Engineer: A methionine sits on a strand of our target, the protein component of ribonuclease P from Bacteroidota, with lysines and arginines nearby. How does our 63-residue minibinder meet it?

The target sequence: MRMGFGKNERLKSQKVLQSVFDNGKALTSYPLKFIYLPLPACKDSQSQVAVMVGKKKFKHAVKRNQIKRKIREAYRLNKHLIFNNIEGNYAFLILYIGDDLPSYETIESSVVSLINKFITVEKNENADS

The starting binder: QEEEEDEELIALLVIILMYLAKDGELDEEEQEQAERVLEAAENGDGEPIIEFLGSLYDIDFFQ

Co-folded model of the target and the binder:
């Protein structure tokens, strides 16, 4: 039997919400948008990636799954660019904003472009301090 | 530990929804609902934002 009757009180984290307002950023390389948020260093296995595809534009699950798979594979093959250049853990959100079913080449080009933009922004902020 | 992961997930969903609202990806009814679900998330209730975004998007998480 579970003892957690306080679960309805919900977890509240003022620091997480403040981090969203203060540190969340978005970058665009059509047909993708890339949103990121730094995570606290105290968490294990912390870098998380979400991929999102809209149901209004793509009503068939097969097509949405094809888009998600392409994005996931492009990220997996290129995420080393992030790990080799950026310290700390992040939450990454990759939103597909295109109107058509993309080729893998289009997706990978955008993922690489977004990773490079992310690295440039984060390194410039560290260099200025 | 599972609850800390839920908080991070809710924070990610808040960022997504704020971006969608700001960038004009939502119609007028969706904008009104987004305001309500964002308010609920700010008050610590993440179920509405999960349900709302899940109705509009496939969302997959991985590492």
């Amino acid at each position: 039997m579970r003892m957690g009757f306080g679960k309805n009180e919900r977890l509240k984290s003022q620091k997480v919400l403040q981090s969203v307002f203060d540190n969340g950023k978005a970058l665009t390389s059509y047909p993708l948008k890339f949103i990121y948020l730094p995570l606290p260093a105290c968490k294990d296995s912390q870098s998380q990636v979400a991929v999102m595809v809209g149901k209004k534009k793509f009503k068939h699950a097969v097509k949405r799954n094809q888009i998600k798979r392409k994005i996931r594979e492009a990220y997996r093959l290129n995420k080393h660019l992030i790990f080799n250049n950026i310290e700390g853990n992040y939450a990454f959100l990759i939103l597909y904003i295109g109107d058509d079913l993309p080729s893998y080449e289009t997706i990978e080009s955008s993922v690489v472009s977004l990773i490079n933009k992310f690295i440039t922004v984060e390194k410039n902020e560290n260099a200025d301090s | 530990q599972e609850e800390e992961e839920d908080e991070e997930l809710i924070a990610l969903l808040v960022i997504i929804l704020m971006y969608l609202a700001k960038d004009g990806e939502l119609d007028e009814e969706e904008q009104e609902q987004a305001e309500r679900v964002l308010e609920a998330a700010e008050n610590g209730d993440g179920e509405p934002i999960i349900e709302f975004l899940g109705s509009l998007y496939d969302i997959d998480f991985f590492q």

Analyst: The binder's strand pairs with the target's strand around that residue, Met52, while its first helix lies against a hydrophobic patch. All structures and outcomes here are computed, not measured. Each mutant is compared with the reference, the best binder so far.

Engineer: What does Ile15Val do in the first helix?

Analyst: It is predicted to be neutral, so the reference stands. Isoleucine touches the target's Val20, Ile35 and Leu37. The smaller valine keeps only Leu37, but the binder shifts and makes contacts elsewhere, which may compensate.

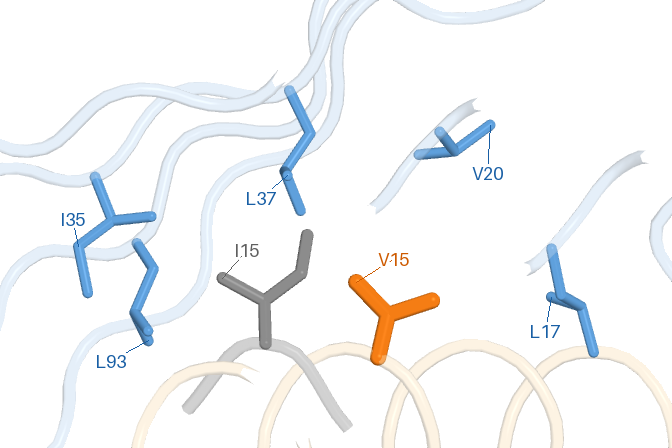
Ile15Val near the target's Val20, Ile35 and Leu37, with the old side chain gray, the new one orange and target residues blue. Throughout, dashed lines are the polar contacts of just the one model drawn; the description keeps to bonds found in a majority of the models.

Engineer: And Leu56Asp, in the third helix?

Analyst: That ranks worse. Both residues make the same backbone hydrogen bond with the target's Lys55, so the contacts don't explain it. Leucine may support the binder's own fold.

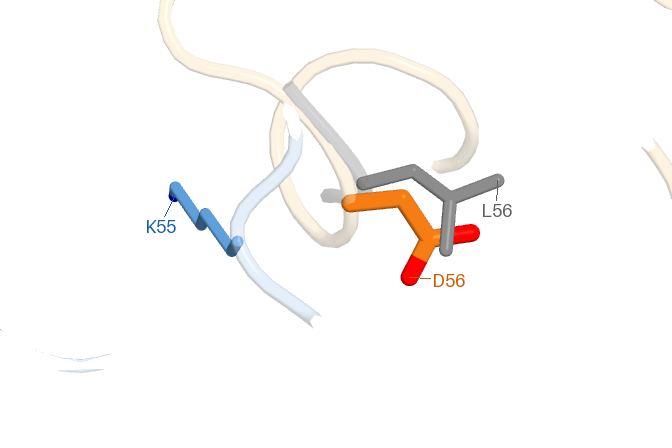
Leu56Asp beside the target's Lys55.

Engineer: What about Tyr57Lys, on the strand?

Analyst: The swap is predicted to be deleterious. Tyrosine lies against the target's Met52, Val53, Gly54 and Leu95, whereas lysine loses Met52 and only grazes the rest. A flexible, charged chain probably replaces that broad ring poorly.

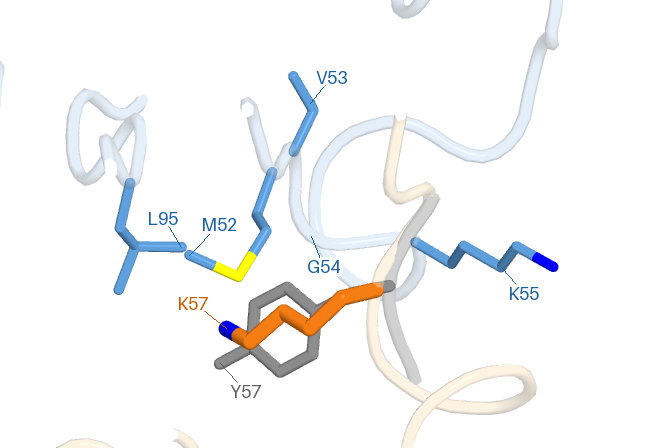
Tyr57Lys with the target's Met52, Val53, Gly54 and Leu95.

Engineer: How does Glu42Leu fare in the second helix?

Analyst: It ranks about the same. Glutamate brushes the target's Leu17 and leucine settles against it, but this hydrophobic contact brings no clear gain.

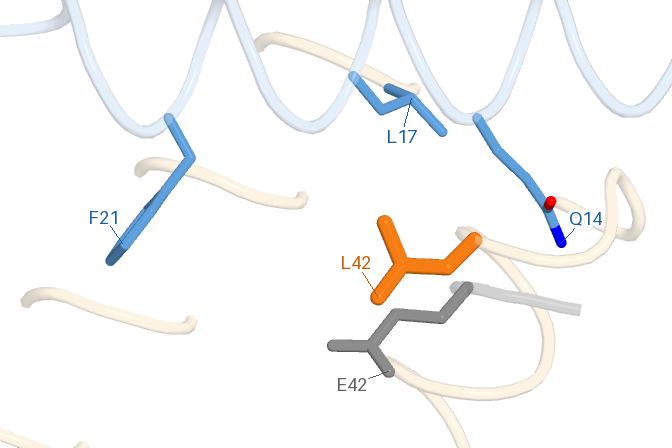
Glu42Leu near the target's Gln14, Leu17 and Phe21.

Engineer: Suppose Glu4Asp and Leu12Asp in the first helix join Ile59Arg on the strand.

Analyst: The mutant ranks far worse. Position 12 loses the target's Ala91 and Leu93, position 59 scarcely reaches its Met52, and the binder shifts. Position 4 goes from no steady contact to a faint one. Charging two hydrophobic contact positions is the likely cause, though neither swap is isolated.

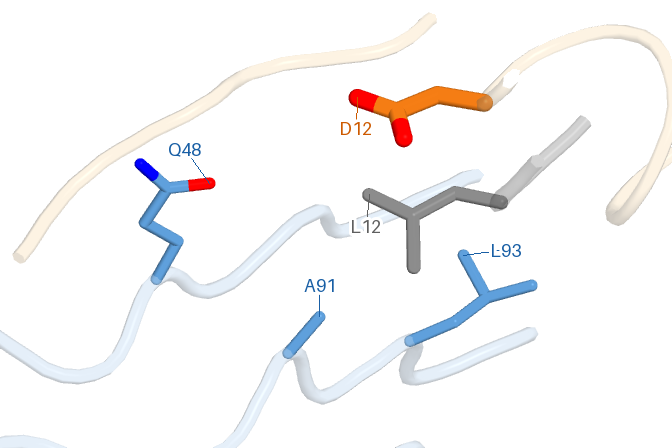
Leu12Asp near the target's Gln48, Ala91 and Leu93.

Engineer: What of Glu42Trp with the strand swaps Asp58Asn and Ile59Leu?

Analyst: Together they rank worse. Tryptophan gains contact with the target's Gln14 and Leu17, and leucine retains its Met52. Asparagine hydrogen-bonds to the target's Arg64 but gives up aspartate's salt bridges to Arg64 and Lys68, making the lost charge a plausible suspect.

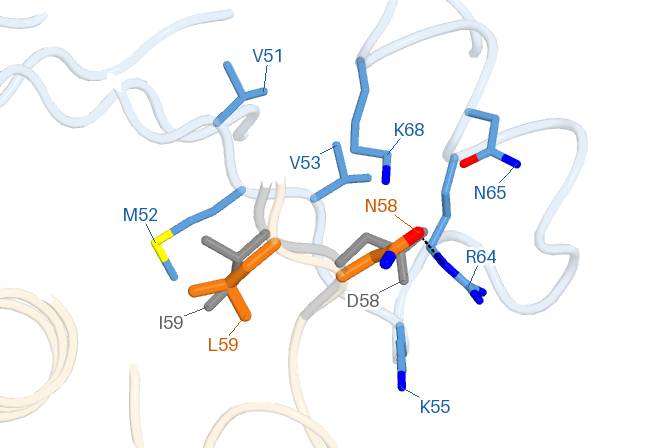
Asp58Asn and Ile59Leu with the target's Met52, Arg64 and Lys68.

Engineer: And Ala11Ser in the first helix, Asp45Phe in a loop, and Tyr57Glu?

Analyst: This set is predicted to be deleterious. Position 11 hardly meets the target either way, and 45 has no steady contact. Glu57 trades the ring's packing for a hydrogen bond to the backbone of the target's Gly54. As with lysine, losing the ring may be the cost.

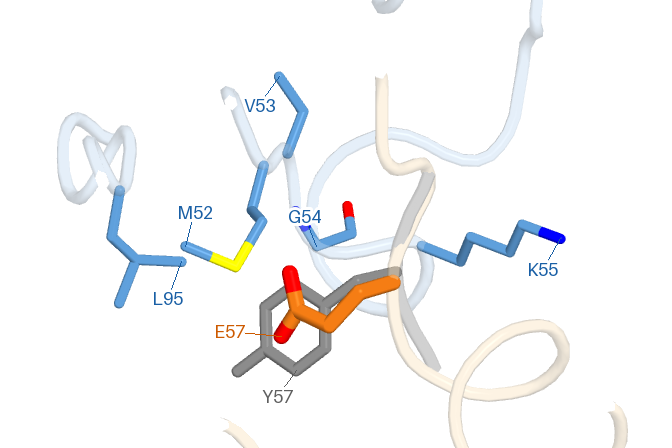
Tyr57Glu beside the target's Met52, Gly54 and Leu95.

Engineer: What happens with Asp58Trp alone?

Analyst: It ranks worse. Tryptophan keeps the backbone bond to the target's Val53 and rests against Arg64, Asn65 and Lys68, but forms no salt bridges. Alongside the asparagine result, this suggests that negative charge matters here.

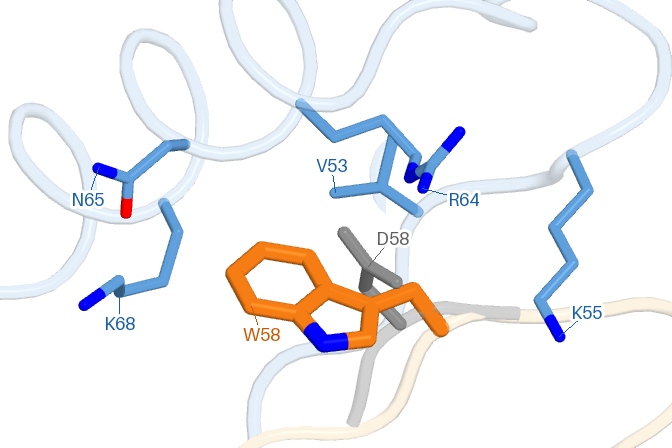
Asp58Trp among the target's Arg64, Asn65 and Lys68.

Engineer: How about Gln1Gly at the tip, with Val14Thr and Ile15Val in the first helix?

Analyst: This mutant ranks better and becomes the reference. Thr14 reaches the target's Leu17, where valine had no steady contact. Val15 exchanges the target's Ile35 for Phe21, keeping Val20 and Leu37, while position 1 stays free. Ile15Val alone is neutral, so the gain seems to need at least one companion.

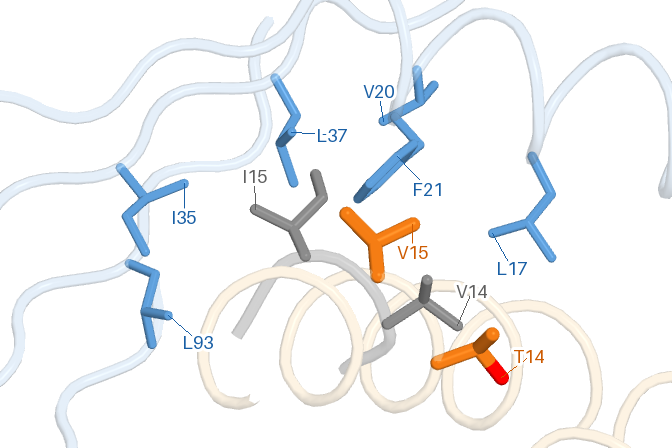
Ile15Val and Val14Thr with the target's Leu17, Val20, Phe21 and Leu37.

Engineer: Back on the strand, what does Asp60Thr do?

Analyst: The ranking is essentially unchanged, and aspartate stays. Salt bridges to the target's Lys68 and Arg72 give way to a hydrogen bond with Lys68, while the backbone bond to Val51 holds. Charge appears less important here than at 58.

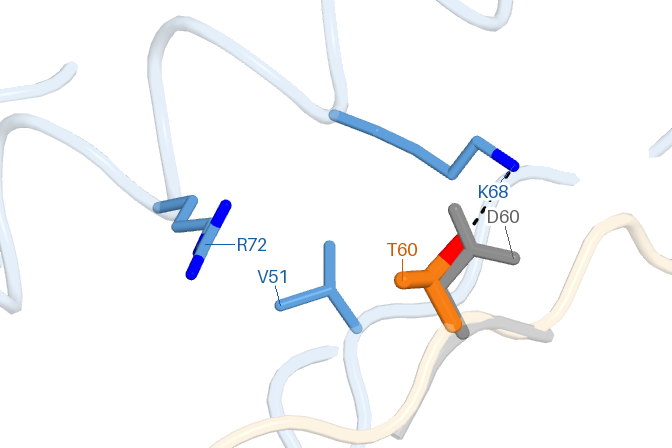
Asp60Thr beside the target's Val51, Lys68 and Arg72.

Engineer: And Glu3Asp in the first helix, Leu56Ala, and Phe61Tyr on the strand?

Analyst: They are predicted to be deleterious together. Position 3 stays free, 56 keeps its backbone bond, and either ring at 61 touches the target's Ala50. The binder's Phe62 loses Ala50, but the contacts offer little else to explain the drop.

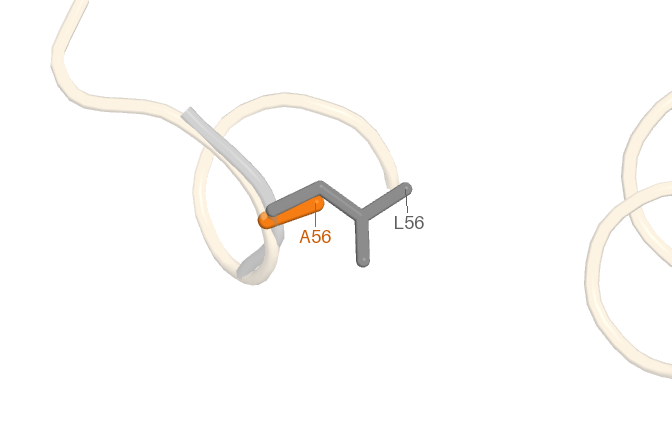
Leu56Ala on the binder.

Engineer: What about Asp23Glu, late in the first helix?

Analyst: It is predicted to be beneficial and joins the reference. Both acids form a salt bridge with the target's Lys33. The longer chain may let the helix settle differently: the binder's Leu20, Lys22 and Glu25 now meet the target's Met52, Phe21 and Leu95 respectively, although Thr14 loses Leu17.

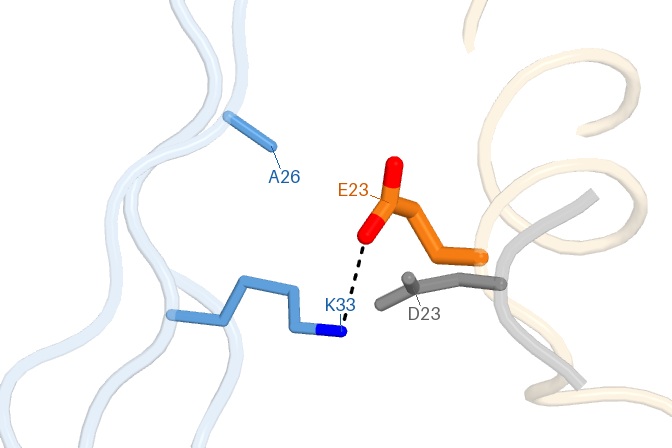
Asp23Glu near the target's Ala26 and Lys33.

Engineer: How do Glu3Lys, the loop swap Asp27Val and Leu56Met fare?

Analyst: The trio ranks worse. Position 3 remains free and Met56 keeps the backbone bond, but valine cannot sustain Asp27's salt bridge to the target's Lys56. That loss, the replacement of the binder's Leu56, or both could be responsible.

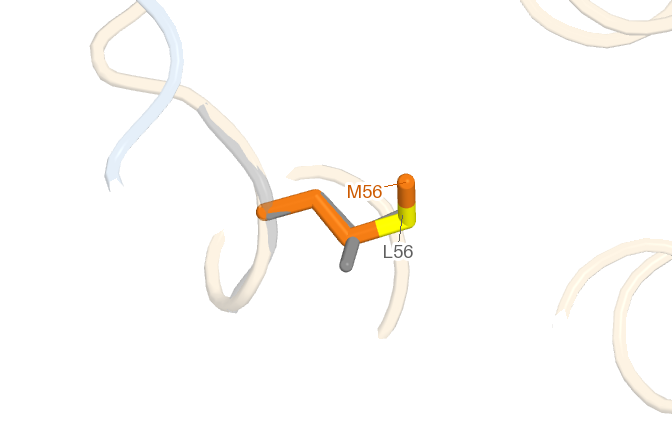
Leu56Met on the binder.

Engineer: And Glu4Leu with Glu30Trp and Glu42Arg, both in the second helix?

Analyst: This also ranks worse. Leu4 just brushes the target's Gln48, and position 42 trades packing against its Gln14 for a hydrogen bond involving backbone. Trp30 loses glutamate's salt bridge to the target's Lys56. Removing three acids opposite a basic protein may hurt, but their effects can't be separated.

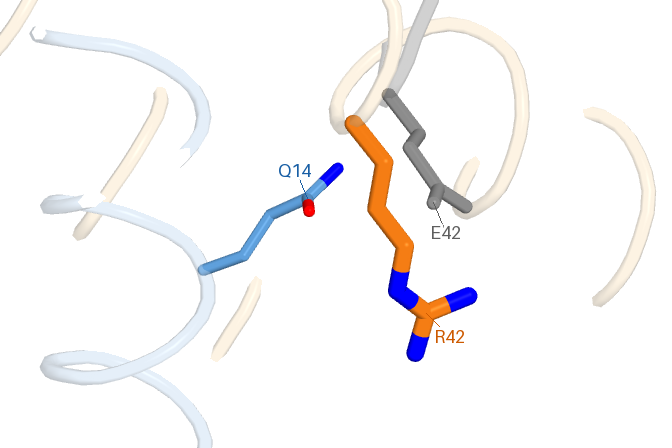
Glu42Arg beside the target's Gln14.

Engineer: What of Ile16Thr in the first helix, Glu25Met in the following loop, and Glu42Ala?

Analyst: The combination ranks better and is the new reference. Thr16 keeps the target's Met52 and Leu93 and adds Ile35. Ala42 leaves the target's Gln14 for Ser13, Val16 and Leu17. Met25 loses a salt bridge to the target's Lys33 and only skims Leu95. Smaller side chains may allow a closer fit, though no single swap can take the credit.

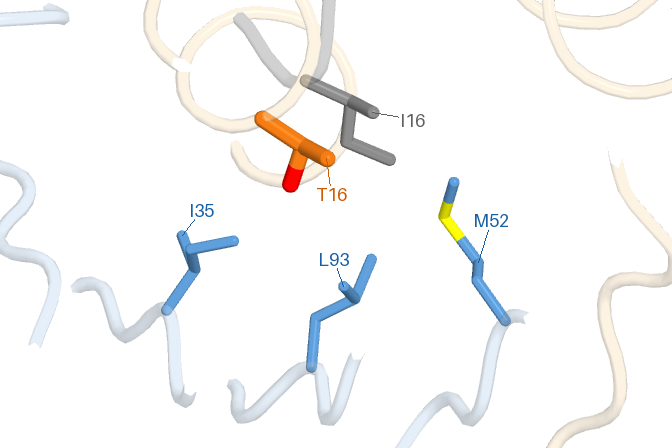
Ile16Thr with the target's Ile35, Met52 and Leu93.

Engineer: And Glu8Ala, in the first helix?

Analyst: It is predicted to be neutral, so glutamate remains. Alanine loosens the contact with the target's Leu39, which seems to contribute little.

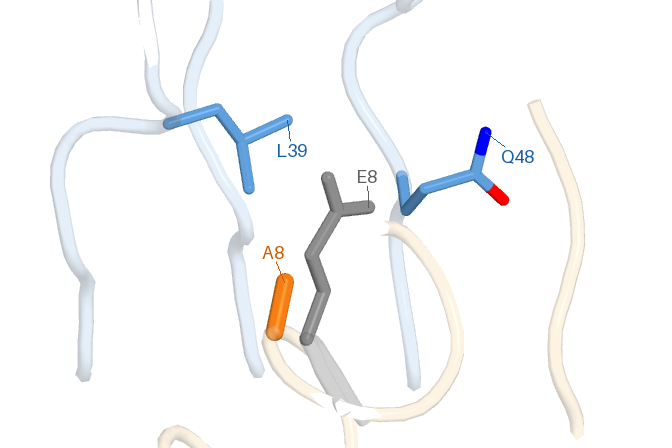
Glu8Ala near the target's Leu39 and Gln48.

Engineer: Which design comes out best?

Analyst: The one carrying Gln1Gly, Val14Thr, Ile15Val, Ile16Thr, Asp23Glu, Glu25Met and Glu42Ala. It ranks far better than the start, with a confidently predicted interface.

Its sequence: GEEEEDEELIALLTVTLMYLAKEGMLDEEEQEQAERVLEAAANGDGEPIIEFLGSLYDIDFFQ

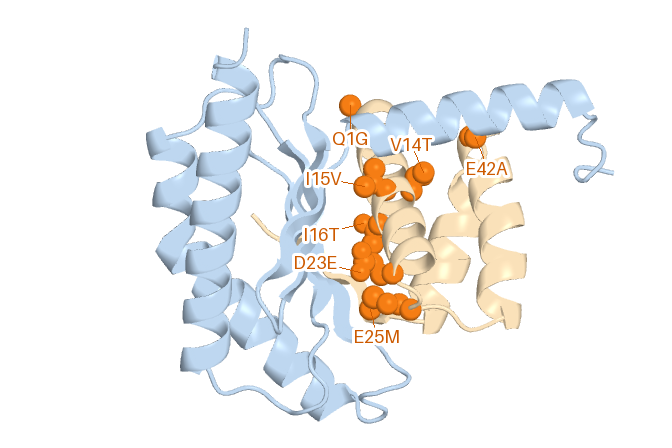
The final complex, with the target pale blue, the binder pale orange and side chains that differ from the start as orange spheres.

Engineer: So what does this target want from a binder?

Analyst: The predictions favor a strand whose positions 58, 60 and 62 pair with the target's Val53, Val51 and Val49. They favor tyrosine at 57 over the target's Met52 and Leu95, and aspartate at 58 facing its Arg64 and Lys68, while 60 tolerates threonine. Leucine at 56 and glutamate at 23 are preferred, although the latter's salt bridge is absent from the final model.

Less certainly, since these swaps come in groups, they favor hydrophobic residues at 12 and 59, compact ones at 14, 15, 16 and 42, and acids at 27 and 30 beside the target's Lys56. The changes to avoid are putting charge at 12, 57 or 59 and removing the acids that face the target's Arg64 and Lys56.